The binder, a nanobody, covers a patch of acyl carrier protein from Gammaproteobacteria made up of a largely hydrophobic helix face and the loops and short helical turns beside it. Nothing here rests on binding measurements: structures and outcomes alike are predicted.

Target sequence: MERQQIFNEIKSAMVTLFEVPESAITHEARLFEDLELDSIDAIDLIVHVQKVIKKKVNPEDFKSVRTIGDIEEVIYRLVNNK

Starting nanobody: QVQLVESGGGSVQAGGSLRLSCAASGNTSSVWFYGWFRQAPGKEREGVAALANIFDEAYYADSVKGRFTVSLDNAKNTVYLQMNSLKPEDTALYYCAANTRVGSRPQFSTATYDYWGQGTQVTVSA

Structure prediction before any mutation:
């Protein structure tokens, strides 16, 4: 999957799960400070993306994640580099 | 496979403190949440505290907020429950639990957690 495809899936999930306006969803948007999610919301997002990409994710891979772009990069690496 | 072993339970007078430990081993990198539960005689097992492993966010039952603190030592793979200002109603068998399954909610449901320790007894005297 390409980075833009991954970003679009993350954006779709944010809108569907949390009703976040699409305009707020940028690569630089911080999950907690800008988008006002909590840890449960962030994990639900990751779980949703895991279902779409059909790859098992581990919590360890996301420990340094803070922004939408960070999630995209972790997912991109998992899907393309193994 | 995650193994959990609790320790640190004991007897203490009301107003005292105890720190419980839960040593986690095995595939701990797959853990999304750690939880502490307790069960008093004749009562249902109830959630006390939970910790999101990847974002260090803690959740507490209303009855323990401000008195209990959950934390994780990543180097030791050990979860702690610091219990302050203990009351007789805190008397229970305390369990450590781990959630390795994806999409788990709610945080204080026993069904959310797939691995459990054997428990450690806490007794608080009036």
């Amino acid at each position: 999957m390409e980075r833009q495809q991954i970003f679009n899936e993350i954006k779709s999930a944010m809108v569907t799960l949390f009703e976040v306006p699409e305009s707020a969803i940028t690569h630089e948007a911080r999950l907690f400070e800008d988008l006002e999610l909590d840890s449960i919301d962030a994990i639900d997002l990751i779980v949703h993306v895991q279902k779409v990409i059909k790859k098992k994710v581990n919590p360890e891979d996301f420990k340094s994640v803070r922004t939408i772009g960070d999630i995209e990069e972790v997912i991109y690496r998992l899907v393309n580099n193994k | 496979q995650v193994q959990l072993v609790e320790s640190g339970g004991g007897s203490v007078q009301a107003g005292g403190s105890l720190r419980l430990s839960c040593a986690a081993s095995g595939n701990t990198s797959s853990v999304w949440f750690y939880g502490w539960f307790r069960q008093a005689p004749g009562k249902e097992r109830e959630g006390v505290a939970a910790l999101a492993n990847i974002f260090d966010e803690a959740y507490y039952a209303d009855s323990v907020k401000g008195r209990f603190t959950v934390s994780l030592d990543n180097a030791k793979n050990t979860v702690y429950l610091q219990m302050n200002s203990l009351k007789p109603e805190d008397t229970a068998l305390y369990y450590c639990a781990a959630n390795t399954r994806v999409g788990s909610r709610p945080q204080f449901s026993t069904a959310t957690y797939d691995y459990w320790g054997q428990g450690t007894q806490v007794t608080v005297s009036a």

Numbering is sequential along each chain, with no antibody scheme. Edits are always in the binder, and each candidate is built on the best design so far, the incumbent.

## Candidate 1

With I54Q+V102F, predicted association seems to hold, so the starting design stays the incumbent. In CDR2, I54 packs against target I43, P59 and K63, while polar glutamine keeps only P59. In CDR3, phenylalanine reaches target V47 just as valine does, adding no partner despite its bulk.

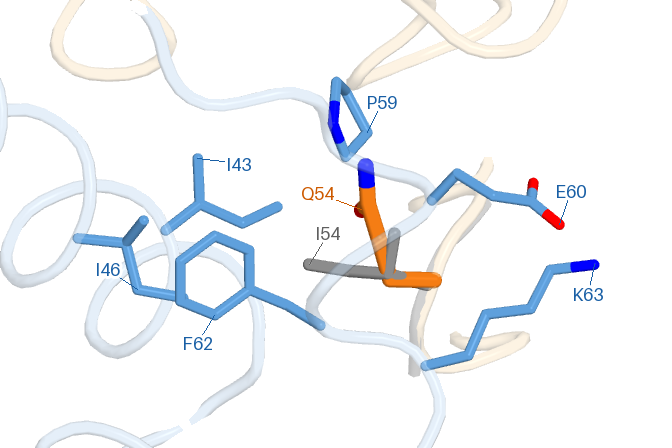
I54Q near target I43, P59 and K63, with the old side chain gray, the new one orange and target residues blue. Here and below, any dashes link polar atoms that lie close in one sampled model; the text counts only contacts that most of the models share.

## Candidate 2

Predicted affinity after A52V+F55Y stands level with the incumbent's. In CDR2, valine firms up alanine's faint contact with target S39. Tyrosine keeps target F32 and S39 but trades A42 and I43 for R66, and two contacts with target K63 disappear. Neither edit is kept.

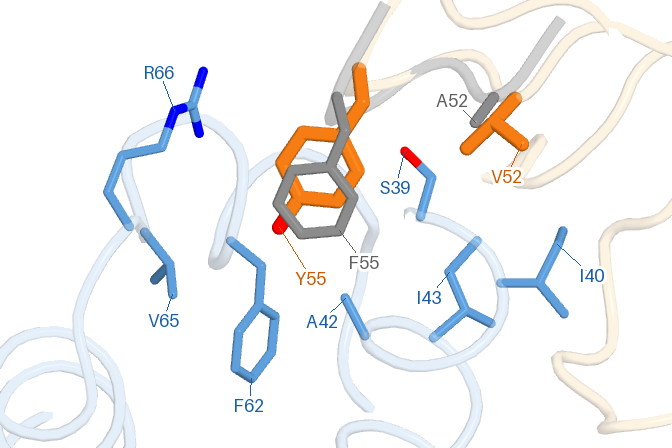
F55Y and A52V near target S39, A42, I43 and R66.

## Candidate 3

F33N+N53Y+Y59L is predicted to preserve affinity, leaving the incumbent in place. Y53 in CDR2 gains target P59, E60 and K63, including a backbone hydrogen bond. Meanwhile, position 33 in CDR1 lets go of target I43, and position 59 in CDR2 loses target I40. Gains and losses may cancel.

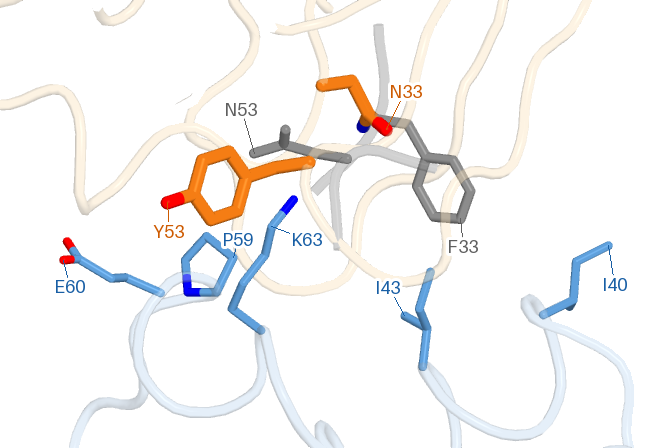
N53Y and F33N near target I43, P59, E60 and K63.

## Candidate 4

With S30I+Y59F, modelled association seems unchanged, and neither edit is adopted. Isoleucine in CDR1 only grazes target N58 and P59, as serine does, and the ring at 59 still rests on target I40 without its hydroxyl.

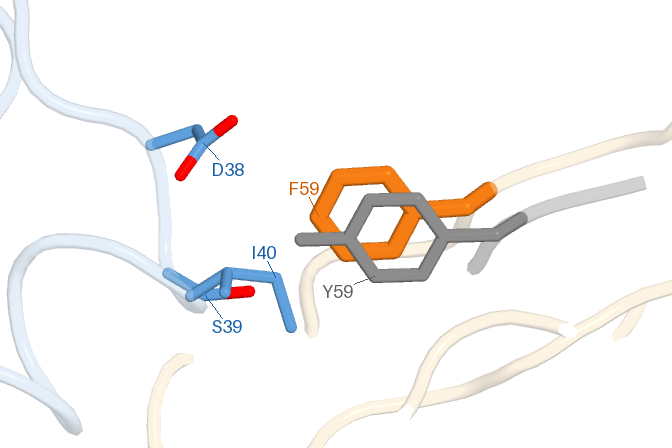
Y59F beside target D38, S39 and I40.

## Candidate 5

Predicted affinity after S30L+A52V+R105Y stands above the incumbent's, and all three edits carry forward. L30 and V52 turn marginal contacts into packing against target N58 and S39, respectively. In CDR3, tyrosine gives up arginine's salt bridge to target D44. The added packing may outweigh that loss, though no single edit can take the credit.

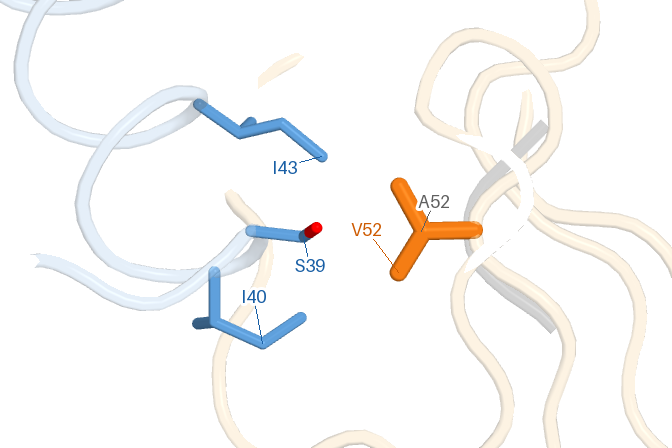
A52V beside target S39, I40 and I43.

## Candidate 6

V102S is predicted to preserve affinity and is not kept. Serine exchanges valine's packing on target V47 for a hydrogen bond to target Q50, apparently an even trade where hydrophobic and polar surface meet.

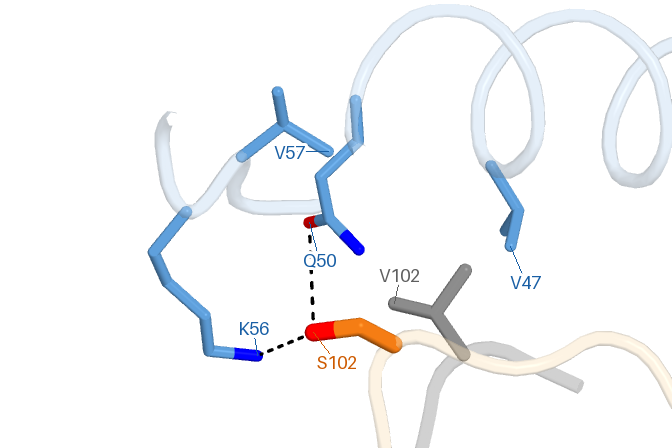
V102S near target V47 and Q50.

## Candidate 7

With F55K, predicted association seems to deteriorate, so the incumbent stays. Phenylalanine sits against target F32, S39 and A42. A flexible, charged side chain plausibly suits that mostly nonpolar spot poorly, but the model finds no reliable placement for this binder, so the explanation is tentative.

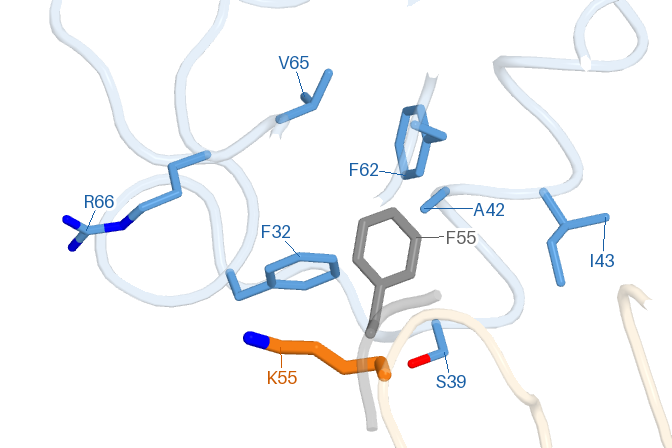
F55K with target F32, S39 and A42.

## Candidate 8

Computed affinity after Y59F alone stands level with the incumbent's, and tyrosine stays. Phenylalanine loses a hydrogen bond to the backbone of target S39 but still packs on target I40, suggesting that the hydroxyl contributes little here.

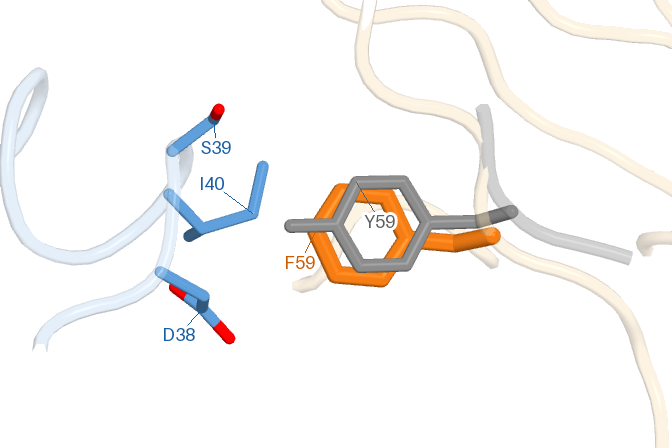
Y59F next to target S39 and I40.

## Candidate 9

V102L is predicted to enhance affinity, and this candidate becomes the incumbent. Valine reaches only target V47, whereas leucine spans I46, V47 and Q50. Binder F55 also gains target I46 and binder Q107 gains target I40, while binder S29 loses target E60. Leucine's extra reach probably fits this helix face better than short valine or serine, or a rigid ring.

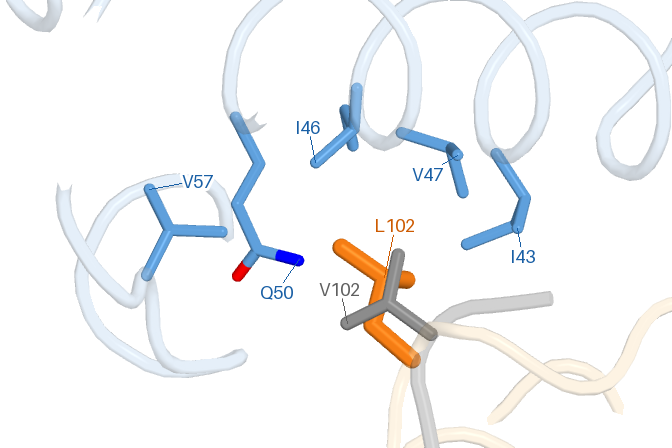
V102L against target I46, V47 and Q50.

## Candidate 10

With V31F+F33L+Y105H, modelled association seems to weaken, and the edits are dropped. Leucine at 33 loses phenylalanine's packing on target I40 and I43, and binder F55 loses target I46. Position 31 in CDR1 still only brushes target P59, and 105 has no stable partner either way. Lost packing may contribute, but asparagine at 33 is tolerated in candidate 3, so the cause is unclear.

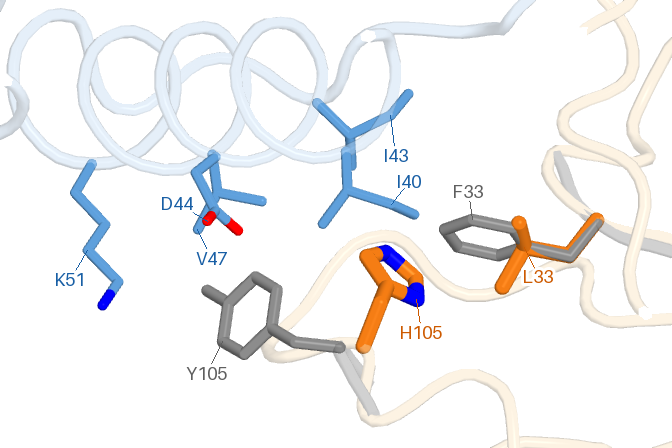
F33L and Y105H near target I40, I43 and D44.

## Candidate 11

Predicted affinity after L30S+N53V+Y105L stands about level with the incumbent's, so nothing carries forward. Serine gives up target N58, position 53 remains without a partner, and L105 merely skims target I40, I43 and D44. These positions look forgiving, and L30 appears dispensable in this combination.

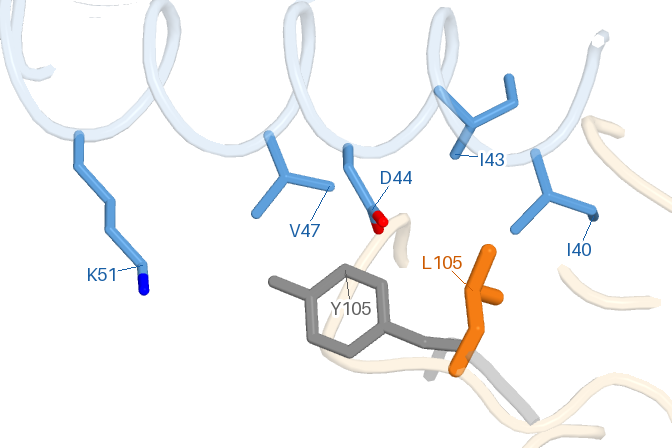
Y105L near target I40, I43 and D44.

## Candidate 12

F55L+Y59F+Y105D is predicted to reduce affinity sharply and is discarded. L55 keeps target F32 and S39 but loses A42 and I46. F59 loses hydrogen bonds to the backbone of target S39 and I40, and D105 makes no lasting contact. Since Y59F alone is neutral earlier, suspicion falls on the missing ring at 55, or on added negative charge near an acidic target.

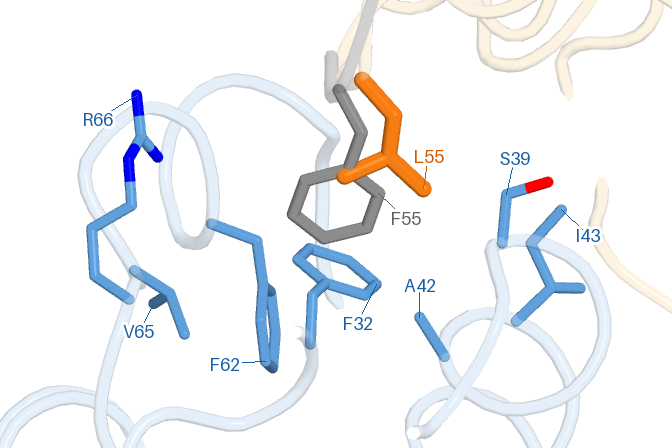
F55L with target F32, S39 and A42.

## Candidate 13

With I54T+F55I, predicted association seems to deteriorate greatly, and the incumbent stays. The original pair covers target P59 and K63 from position 54, and F32, S39, A42 and I46 from 55. Both replacements are smaller and may cover less, but the modelled complex is too uncertain to show their contacts.

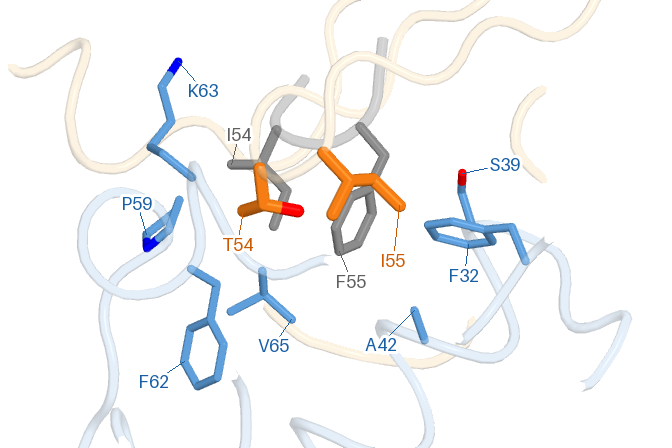
F55I and I54T with target F32, A42, P59 and K63.

## Candidate 14

Predicted affinity after F55I alone stands far below the incumbent's, so phenylalanine stays. Like leucine, isoleucine retains target F32 and S39 but misses A42 and I46. This edit suffices for a large loss, suggesting that the site needs a broad aromatic ring rather than hydrophobicity alone, which also fits the tolerance of tyrosine.

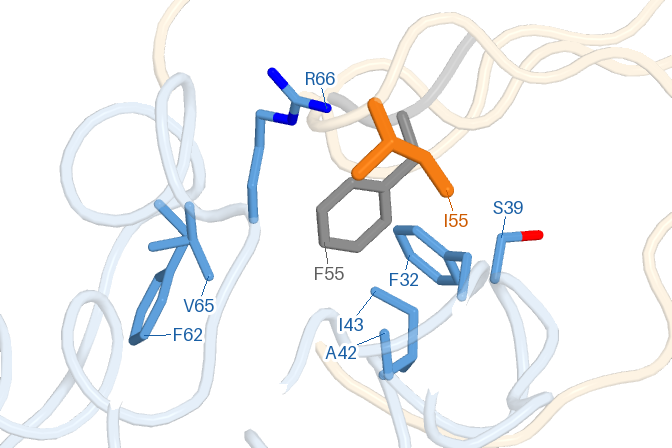
F55I with target F32, S39, A42 and I43.

## Candidate 15

N53A+I54V+Q107I is predicted to enhance affinity, and all three edits join the incumbent. V54 keeps target P59 and K63 and adds F62. I107 in CDR3 offers target I40 a nonpolar partner in place of glutamine, while position 53 stays out of contact. Binder W32 also gains target F62, and binder L102 gains target I43. The smaller valine may allow closer seating, but the edits are not separated.

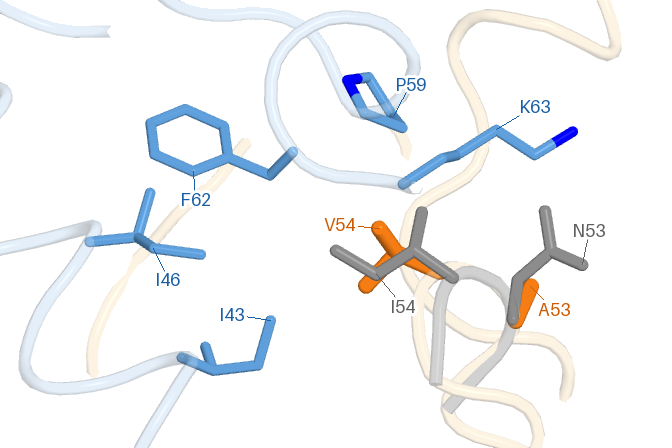
I54V and N53A near target P59, F62 and K63.

## Candidate 16

With V54Y+G103L, modelled association seems to worsen markedly, and both edits are dropped. Tyrosine keeps target P59 and K63, but both it and binder W32 lose target F62. In CDR3, leucine loses glycine's faint touch on target V47. The ring may be too bulky, or the loop may need glycine's flexibility.

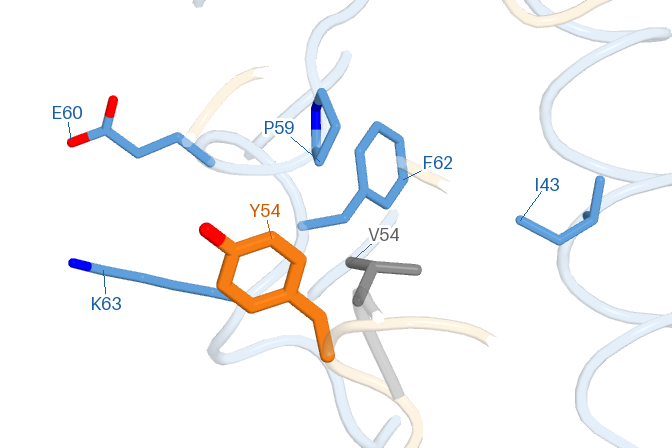
V54Y near target P59, F62 and K63.

## Candidate 17

Predicted affinity after F33Q+R101E stands above the incumbent's, and both edits are kept. Glutamine only grazes target I43, which phenylalanine packs against. In CDR3, R101 has no stable partner, whereas E101 packs on target K56, and binder T100 gains a backbone hydrogen bond to that lysine. Reversing the charge beside a lysine plausibly helps, though no salt bridge appears and neither edit is tested alone.

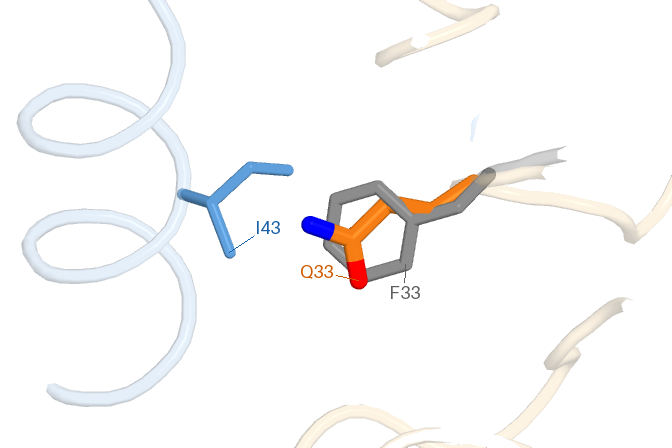
F33Q beside target I43.

## What the predictions favor

Candidate 17 is the best design overall, with a confidently modelled interface and predicted binding far better than the start's.

Final nanobody: QVQLVESGGGSVQAGGSLRLSCAASGNTSLVWQYGWFRQAPGKEREGVAALVAVFDEAYYADSVKGRFTVSLDNAKNTVYLQMNSLKPEDTALYYCAANTELGSYPIFSTATYDYWGQGTQVTVSA

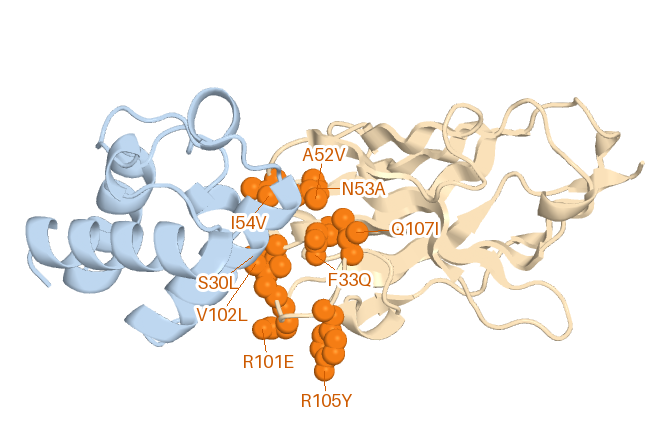
The final complex, target pale blue and binder pale orange, with side chains that differ from the start as orange spheres.

The predictions favor an aromatic ring at binder 55, over target F32, S39, A42 and I46, and leucine at 102, across target I43, I46 and V47. Single edits support both. Binder W32, against target I46 and the V57 to F62 stretch, and binder E57, hydrogen bonded to target S39, also sit in the interface but are never varied.

From combined edits, the predictions lean toward valine at 52 and 54, isoleucine at 107 over target I40, and glutamate at 101 beside target K56. Position 59 covers target I40 with either tyrosine or phenylalanine, while 30, 33, 53 and 105 accept several side chains, and the salt bridge to target D44 appears expendable.

The predictions argue against lysine or branched aliphatic side chains at 55 and, with the blame unresolved, against tyrosine at 54 paired with leucine at 103.